Target, a bacterial JAB1/MPN/MOV34 metalloenzyme domain-containing protein: MPATKELTLTQQIWDEISRHAAEAFPEECCGVILDHGKALEVRRCSNIQNTLHALDPETYRRTATTAYAMDPKELEAILQDAESRGTRIKAFYHSHPDHEAYFSEEDKAFATPFGEPTFPESIQIVISIYGRIVRRTLAFAWSDDKKDFVEIPLRKS
Starting nanobody, numbered sequentially along the chain: QVQLQESGGGLVQAGGSLRLSCTYSGQIFYSDYLGWFRQAPGKERETVATIGSAFSYTQYADAVKGRFTISRDNAKDTVYLEMNSLKPEDTAVYYCASAIFKTDGNQEENWGQGTQVTVSS

Predicted complex (target, then binder):
């Protein structure tokens, strides 16, 4: 039977994404985890959802308290840096203030433009946080068989 | 609502080059995706290239990697497909499309009417 995908984070990485979620509360945080082979690196990204809402509230009806959008200039810089160093995008993360950790249809739609995953090998991490206290963190990976994201084991090392 | 219009198609010899343009109207913001697709007669539409809000964030079908380049110019509300080293199997109607994230959890896809590219041997 083929090995099931799973994600292992060190305490340091776990603490950093949890701290980011707490600092952003009650707004959603977002960011990227890079894989350098021997270590993981967290790259925080600004959530520009409030800017999108202000520019076009009919299309972007939610604010940063219930939605996120990574700053594209920051994301581009992260992607260019990763490419220049030969590193991989291991995961994307975001938080759900005052909600459970689940991968929503909105999260799926953003991750699968035109029905195809943008980063099919990257993991999606969702952090549930209530009152600046992280309650649960879950990980999701794309399944070609199911044409959907499925929860995968998330372990602390 | 996004409206898209392709241009730049035509007849070209194998090994030649074409540049397709897609002018769009309506709100396309940093979190949206644009793409080029193609459909040959009797075949399903297939992805050629996509470009996201981060401009280095591009994807290409294996069949066109190294030969085609997608780019966007937000000042002109235009997305381009530079097609080099064209082959007869690149013959198709080429479509420009957008994917816009909607608040109800669905993705809105908007499609142009297409432009014919014919590559003669």
């Amino acid at each position: 039977m083929p090995a099931t995908k799973e994600l292992t984070l060190t305490q340091q990485i776990w603490d950093e994404i949890s701290r980011h979620a707490a600092e952003a509360f009650p707004e959603e945080c977002c960011g990227v985890i890079l894989d350098h082979g021997k270590a993981l690196e967290v790259r925080r990204c600004s959530n520009i959802q409030n800017t999108l809402h202000a520019l076009d509230p009919e299309t972007y009806r939610r604010t940063a308290t219930t939605a996120y959008a990574m700053d594209p200039k920051e994301l581009e810089a992260i992607l260019q840096d990763a490419e220049s160093r030969g590193t991989r995008i291991k995961a994307f993360y975001h938080s759900h203030p005052d909600h459970e950790a689940y991968f929503s249809e909105e999260d799926k739609a953003f991750a699968t433009p035109f029905g195809e995953p943008t980063f099919p090998e990257s993991i999606q991490i969702v952090i549930s946080i209530y009152g600046r206290i992280v309650r649960r963190t879950l990980a999701f990976a794309w399944s070609d068989d199911k044409k959907d994201f499925v929860e995968i084991p998330l372990r602390k090392s | 609502q996004v409206q898209l219009q392709e241009s730049g198609g035509g007849l070209v010899q194998a090994g030649g080059s074409l540049r397709l343009s897609c002018t769009y109207s309506g709100q396309i913001f940093y979190s949206d995706y644009l793409g080029w697709f193609r459909q040959a007669p009797g075949k399903e539409r297939e992805t050629v290239a996509t470009i996201g809000s981060a401009f280095s964030y591009t994807q290409y079908a294996d069949a066109v990697k190294g030969r085609f380049t997608i780019s966007r110019d937000n000042a002109k509300d235009t997305v381009y497909l530079e097609m080099n080293s064209l082959k007869p199997e690149d013959t198709a109607v080429y479509y420009c499309a957008s994917a816009i994230f909607k608040t109800d959890g669905n993705q809105e896809e908007n499609w142009g009417q297409g432009t014919q590219v014919t590559v003669s041997s």
The structures here are modelled and every effect on binding is computed from them, so each outcome is a prediction, not a measurement.

## Phenylalanine 29 to leucine with aspartate 104 to glycine

The pair phenylalanine 29 to leucine (CDR1) and aspartate 104 to glycine (CDR3) seems to help binding, according to the predictions, and both substitutions enter the baseline. Phe29 packs on target residues Leu52, Leu55, Asp56 and Tyr60; Leu29 keeps only Tyr60. Asp104 has no steady contact, whereas Gly104 forms a backbone hydrogen bond to the target's Glu106. Removing a negative charge near Glu106 may contribute, but the two effects are not separated. Elsewhere, the nanobody's Tyr30 gains a hydrogen bond to the backbone of Met70.

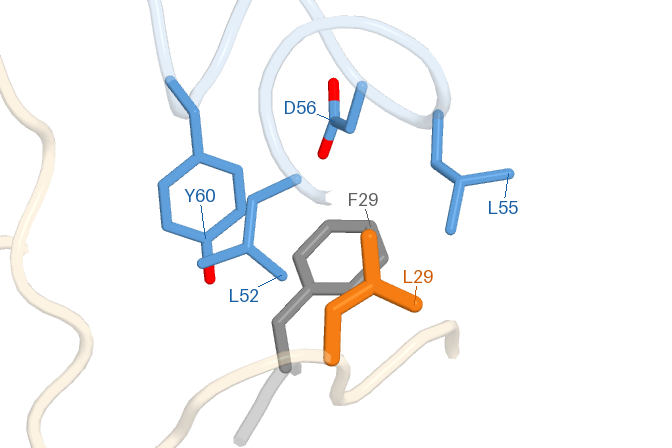
Close-up of phenylalanine 29 to leucine, with the old side chain in gray, the new one in orange and target residues Leu52, Leu55, Asp56 and Tyr60 in blue. The close-ups each come from a single predicted structure, whose polar contacts are dashed; the text goes by what most predictions agree on, which may be fewer bonds.

## Tyrosine 30 to arginine

Binding of the target by this nanobody after tyrosine 30 to arginine, in CDR1, is predicted to remain comparable, and the baseline stands. Tyr30 packs on Ile48, Leu52, Ala69, Met70, Pro72 and Phe110 of the target and hydrogen-bonds to the backbone of Met70. Arg30 holds none of these steadily. New contacts from CDR2, including Tyr57 on Leu79, may offset part of the loss, though the contacts do not fully explain why so much can go at so little predicted cost.

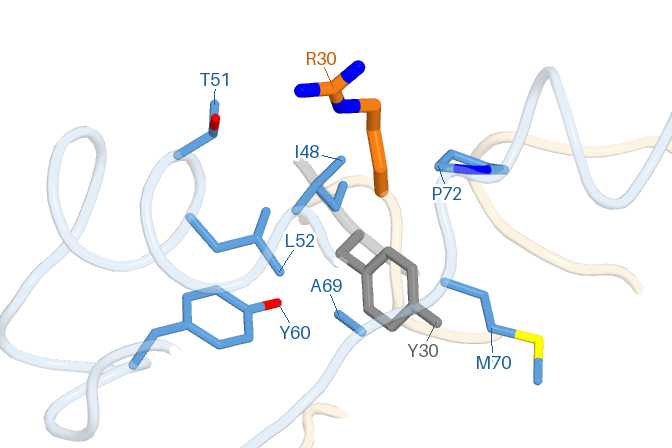
Close-up of tyrosine 30 to arginine, near target residues Leu52, Tyr60, Met70 and Pro72.

## Glutamine 59 to serine

This candidate, carrying glutamine 59 to serine in CDR2, is predicted to match the baseline, which is retained. The side chain of Gln59 hydrogen-bonds to the backbone of the target's Thr118; the shorter Ser59 makes no steady contact. In its place, the nanobody's Ser31 hydrogen-bonds to Tyr60 and Tyr57 packs on Leu79. These gains may compensate for the lost polar contact.

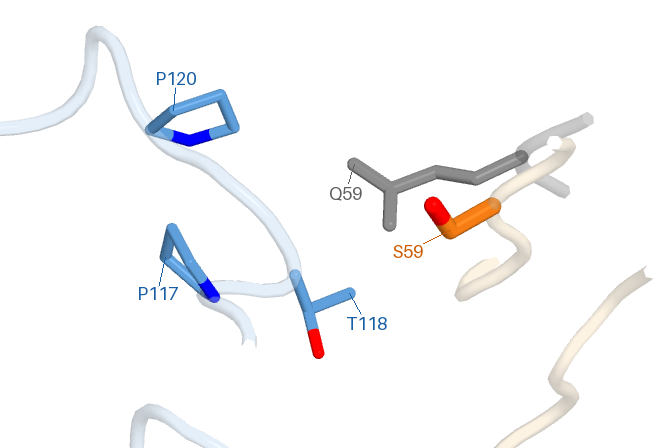
Close-up of glutamine 59 to serine, beside target residues Pro117, Thr118 and Pro120.

## Alanine 54 to aspartate

The substitution alanine 54 to aspartate, in CDR2, seems to hurt binding in the predictions, and it is not kept. Ala54 packs on Leu75 and Glu76 of a target helix, while Asp54 packs on Pro72 instead. The backbone hydrogen bonds from Phe55 and Ser56 to Glu76 disappear, as does one between Thr103 of the nanobody and Thr59 of the target. A likely reason is charge: aspartate brings a second negative group close to Glu76.

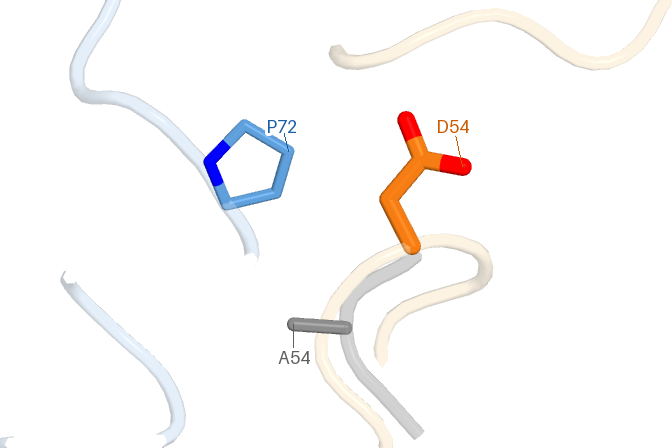
Close-up of alanine 54 to aspartate, with the old binder laid onto the new pose and target residue Pro72 drawn.

## Serine 98 to glutamate

Binding of the target by this nanobody after serine 98 to glutamate, in CDR3, is expected to remain comparable, so the baseline is unchanged. Both side chains only graze the target's Phe114, which suggests that little depends on this position. Thr103 gains a hydrogen bond to the backbone of Arg61, while Leu29 loses its packing on Tyr60.

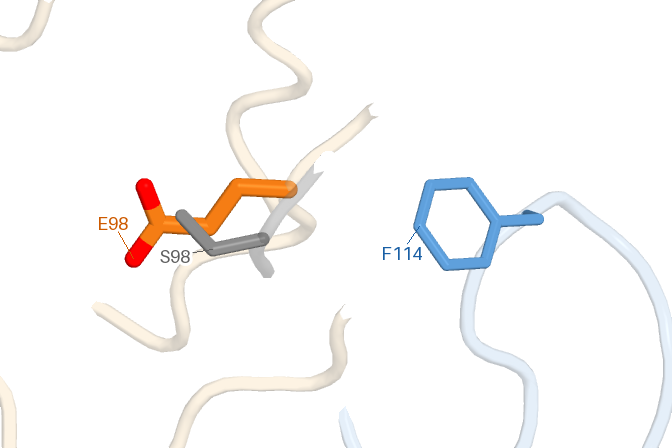
Close-up of serine 98 to glutamate, near target residue Phe114.

## Phenylalanine 101 to valine

This candidate, with phenylalanine 101 to valine in CDR3, is predicted to outperform the baseline and replaces it. Phe101 packs on Ala109, Phe110 and Pro113 of the target. Val101 keeps the first two and releases Pro113. At the same time, the side chain of the nanobody's Gln107 gains hydrogen bonds to the backbone of Thr112 and Phe114. The smaller valine may leave more room for that arrangement.

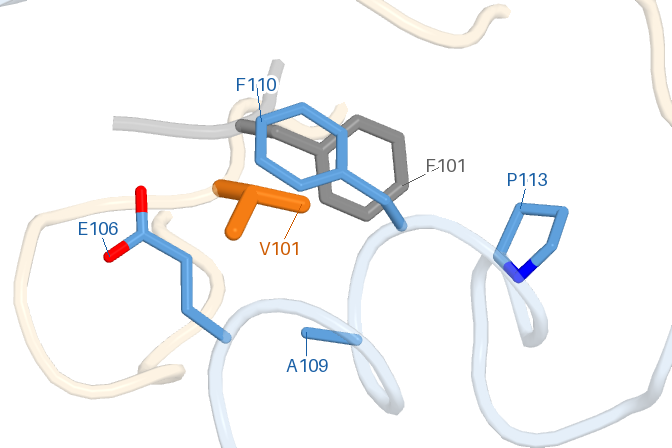
Close-up of phenylalanine 101 to valine, with target residues Glu106, Ala109, Phe110 and Pro113.

## Alanine 99 to glutamate

The substitution alanine 99 to glutamate, in CDR3, seems to hurt binding in the modelled comparison, and the baseline keeps its alanine. Ala99 packs on the target's Phe114. Glu99 retains that contact, adds packing on Pro113 and hydrogen-bonds to the backbone of Phe114, so the local contact list grows. The extra contacts evidently do not pay; a charged group placed against the nonpolar Pro113 and Phe114 is a plausible reason.

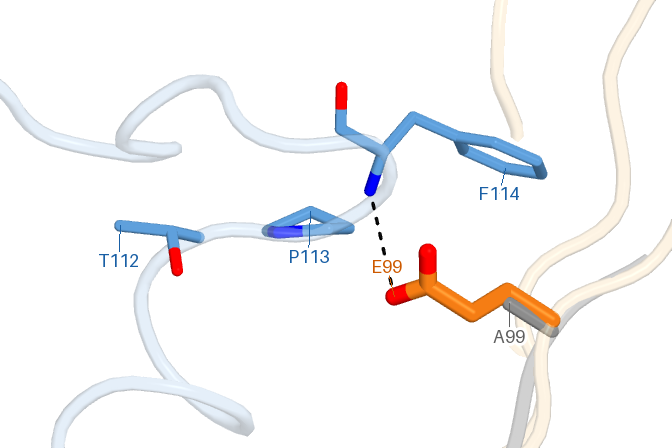
Close-up of alanine 99 to glutamate, with target residues Thr112, Pro113 and Phe114.

## Glutamine 59 to tyrosine with alanine 97 to histidine

Binding of the target by this nanobody after glutamine 59 to tyrosine (CDR2) and alanine 97 to histidine (CDR3) is predicted to deteriorate greatly, and neither substitution is kept. In the baseline, Gln59 packs on the target's Thr118 and Ala97 on Phe114. With both replaced, the modelling settles on no reliable placement, so there are no new contacts to interpret. Both new side chains are larger and may not fit, but the pair does not show which is responsible.

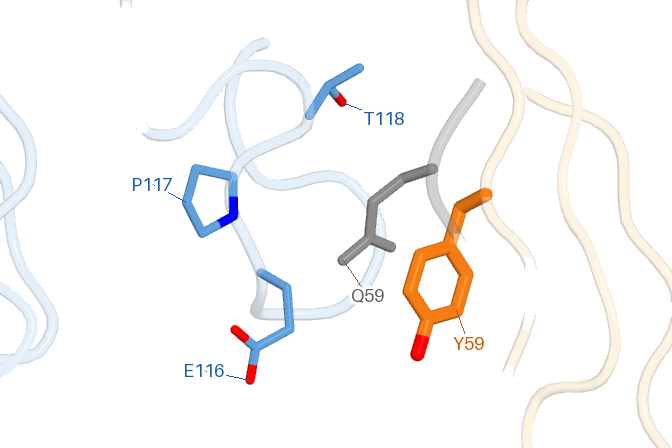
Close-up of glutamine 59 to tyrosine, beside target residues Glu116, Pro117 and Thr118.

## Tyrosine 57 to leucine

This candidate, carrying tyrosine 57 to leucine in CDR2, is predicted to match the baseline, which stays as it is. Tyr57 packs on Thr118 and Phe119 of the target. Leu57 keeps Phe119 and exchanges Thr118 for Leu79, a nonpolar partner on a helix. An aromatic ring therefore does not appear essential here.

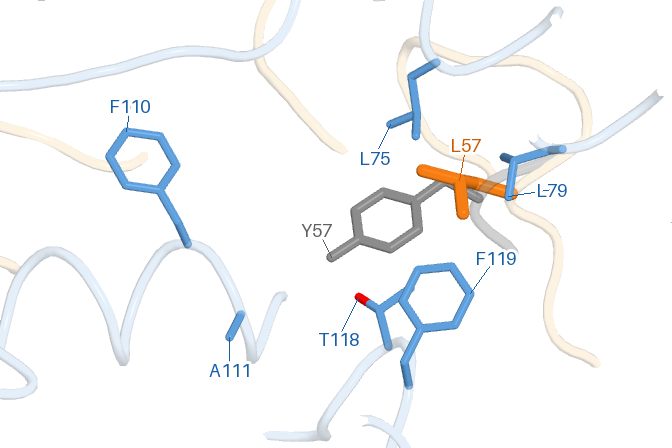
Close-up of tyrosine 57 to leucine, with target residues Leu79, Thr118 and Phe119 among those drawn.

## Serine 53 to glycine

The substitution serine 53 to glycine, in CDR2, seems to hurt binding, as computed, and is set aside. Ser53 makes only marginal contact with the target's Pro72, and Gly53 makes none that lasts. Its neighbors change more: Ala54 leaves Leu75 and Glu76, and Phe55 loses its backbone hydrogen bond to Glu76 while packing on Pro72. The same losses accompany arginine 30 without a predicted penalty, so the contacts leave this result only partly explained.

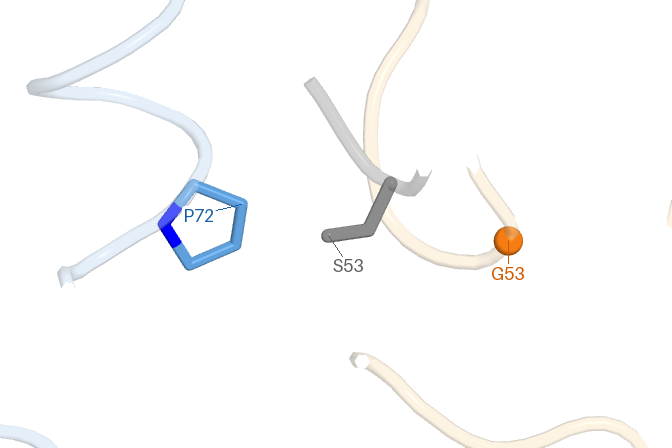
Close-up of serine 53 to glycine, near target residue Pro72.

## Tyrosine 57 to tryptophan with valine 101 to isoleucine

Binding of the target by this nanobody after tyrosine 57 to tryptophan (CDR2) and valine 101 to isoleucine (CDR3) is predicted to deteriorate, and the baseline remains. Trp57 keeps the packing on the target's Thr118 and Phe119 and adds a hydrogen bond to the backbone of Thr118. Ile101 packs on Ala109 and Phe110 just as Val101 does. Neither local picture accounts for the decline; the larger side chains may fit less well, but this pair cannot assign the cost.

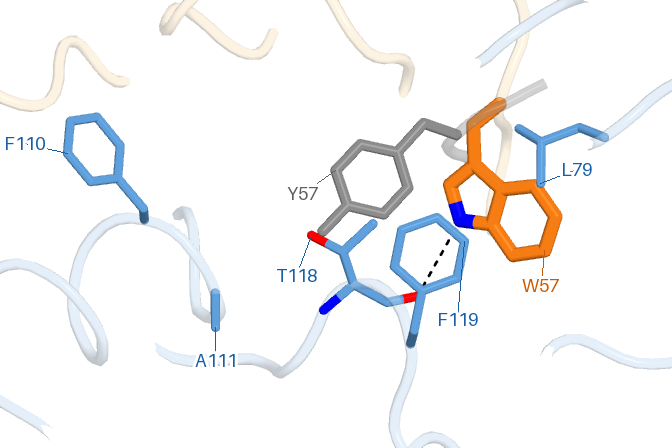
Close-up of tyrosine 57 to tryptophan in the paired candidate, with target residues Leu79, Thr118 and Phe119 among those drawn.

## Tyrosine 57 to tryptophan

This candidate, carrying tyrosine 57 to tryptophan alone, is predicted to underperform the baseline, which is again retained. Trp57 packs on Thr118 and Phe119 of the target, as Tyr57 does, and also reaches Leu79. Tryptophan is thus sufficient for a predicted loss without any change at position 101, whose own effect remains unknown. Its bulk is a possible cause, since the smaller leucine is tolerated here.

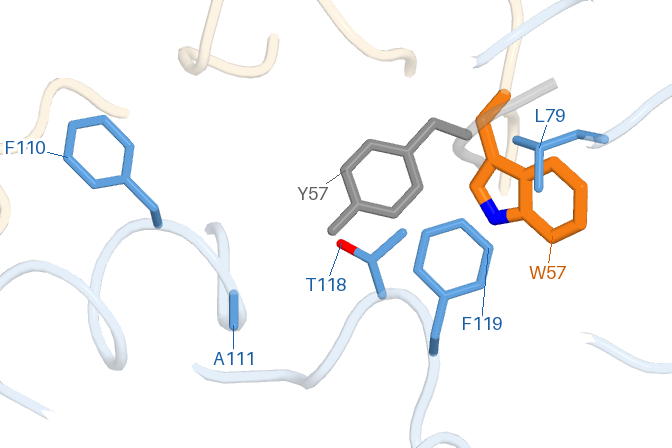
Close-up of tyrosine 57 to tryptophan as a single substitution, with target residues Leu79, Thr118 and Phe119 among those drawn.

## Serine 31 to glycine with tyrosine 57 to isoleucine

The pair serine 31 to glycine (CDR1) and tyrosine 57 to isoleucine (CDR2) seems to help binding in the predictions, and both join the baseline. Ser31 hydrogen-bonds to the target's Tyr60 and packs on Phe110; Gly31 merely brushes Phe110. Ile57 gives up Thr118, keeps Phe119 and gains Leu79. The compact, nonpolar isoleucine suits Leu79, but leucine makes the same exchange with no predicted gain, so the credit cannot be divided.

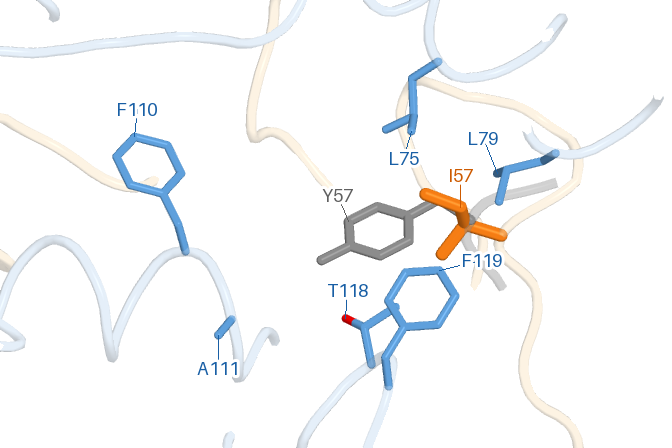
Close-up of tyrosine 57 to isoleucine, with target residues Leu79, Thr118 and Phe119 among those drawn.

## Tyrosine 33 to valine with glutamine 107 to leucine

Binding of the target by this nanobody after tyrosine 33 to valine (CDR1) and glutamine 107 to leucine (CDR3) is predicted to deteriorate greatly, and both are dropped. Tyr33 packs on Pro113 and Thr118 of the target and hydrogen-bonds to Thr118; Val33 packs on Pro113 and Phe114. Gln107 hydrogen-bonds to the backbone of Ala109, Thr112 and Phe114, and Leu107 has no steady contact. Leucine's nonpolar side chain cannot replace those hydrogen bonds, a probable part of the loss, though the shares are not isolated.

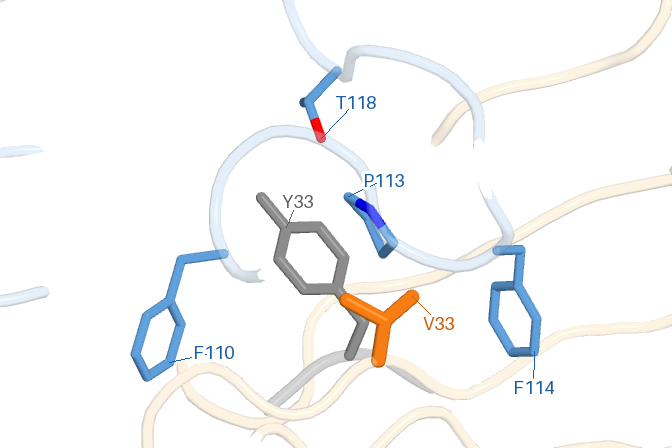
Close-up of tyrosine 33 to valine, with target residues Phe110, Pro113, Phe114 and Thr118.

## Phenylalanine 55 to valine

This candidate, carrying phenylalanine 55 to valine in CDR2, is predicted to outperform the baseline and takes its place. Phe55 contributes a backbone hydrogen bond to the target's Glu76. Val55 trades it for packing on Pro72, Leu75 and Glu76, although Tyr33 loses its contacts with Thr118. A small nonpolar side chain plausibly suits this largely nonpolar patch.

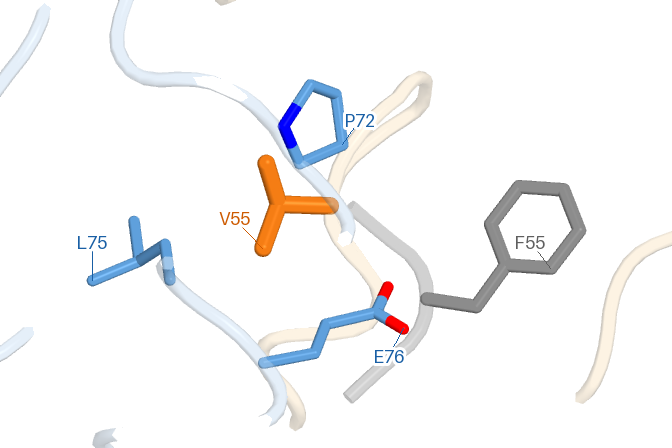
Close-up of phenylalanine 55 to valine, with the old binder laid onto the new pose and target residues Pro72, Leu75 and Glu76 drawn.

## Glycine 35 to threonine

The substitution glycine 35 to threonine, at the end of CDR1, seems to hurt binding badly in the predictions, and glycine is retained. Gly35 lies close to the target's Phe114 with hardly any contact, whereas Thr35 packs on it. Meanwhile, Thr50 loses Phe114, Ile57 loses Thr118 and Ser56 loses its backbone hydrogen bond to Glu76. The added side chain probably takes up space that the surrounding interface needs.

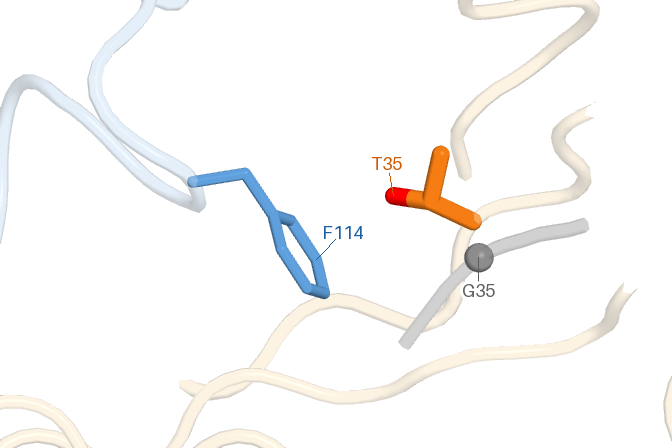
Close-up of glycine 35 to threonine, beside target residue Phe114.

## Alanine 99 to glycine with threonine 103 to glutamate

Binding of the target by this nanobody after alanine 99 to glycine and threonine 103 to glutamate, both in CDR3, is predicted to deteriorate greatly, and the baseline keeps its alanine and threonine. Ala99 packs on Pro113 and Phe114 of the target, but Gly99 scarcely reaches Phe114. Residue 103 stays at the margin of Glu106 in either form. Lost packing and the approach of two negative charges could both contribute; the pair does not separate them.

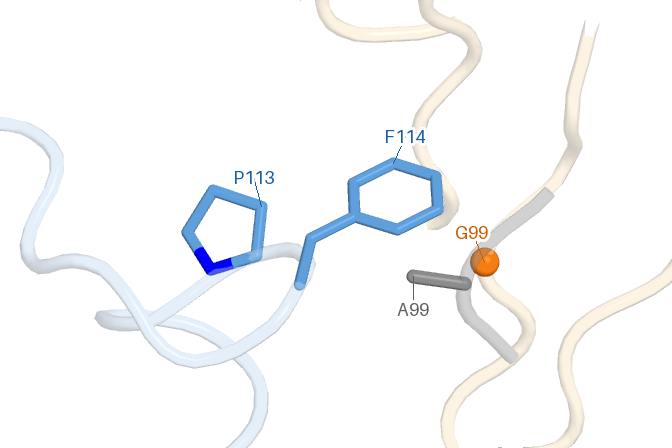
Close-up of alanine 99 to glycine, with target residues Pro113 and Phe114.

## The final design

The last baseline is the best design overall, and its binding is predicted to be far better than that of the starting nanobody. It carries leucine 29, glycine 31, valine 55, isoleucine 57, valine 101 and glycine 104.

Final nanobody: QVQLQESGGGLVQAGGSLRLSCTYSGQILYGDYLGWFRQAPGKERETVATIGSAVSITQYADAVKGRFTISRDNAKDTVYLEMNSLKPEDTAVYYCASAIVKTGGNQEENWGQGTQVTVSS

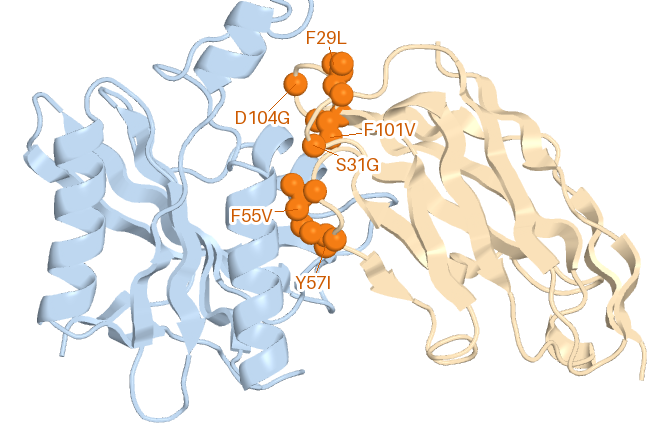
The whole final complex, with the target in pale blue, the binder in pale orange and the side chains that differ from the start as orange spheres.

## What this target wants from a binder

The predictions favor a close, mostly nonpolar fit around the target's Phe114, with small residues facing it. Alanine suits position 99, where glutamate is predicted to weaken binding and glycine appears only in a failing pair. Glycine suits position 35, where threonine costs a great deal. Alanine 97 also packs on Phe114, but its replacement is tested only alongside another.

Against the helix bearing Leu75, Glu76 and Leu79, the predictions favor valine at 55 and uncharged alanine at 54, with aspartate there best avoided. Serine is preferred to glycine at 53. Position 57 accepts tyrosine or leucine, and isoleucine belongs to a favorable pair; tryptophan is best avoided.

In CDR3, valine at 101 is favored over phenylalanine for packing on Ala109 and Phe110. Glutamine 107 appears valuable for its hydrogen bonds to the target's backbone, and tyrosine 33 packs on Pro113, but the evidence for keeping these two comes from a joint replacement. Leucine 29 and glycine 104 are likewise supported only together, as is glycine 31 with isoleucine 57.

Positions 30, 59 and 98 tolerate arginine, serine and glutamate respectively, so a visible contact is not always a necessary one. Tolerance at 59 may not extend to tyrosine, which is tried only in a failing pair.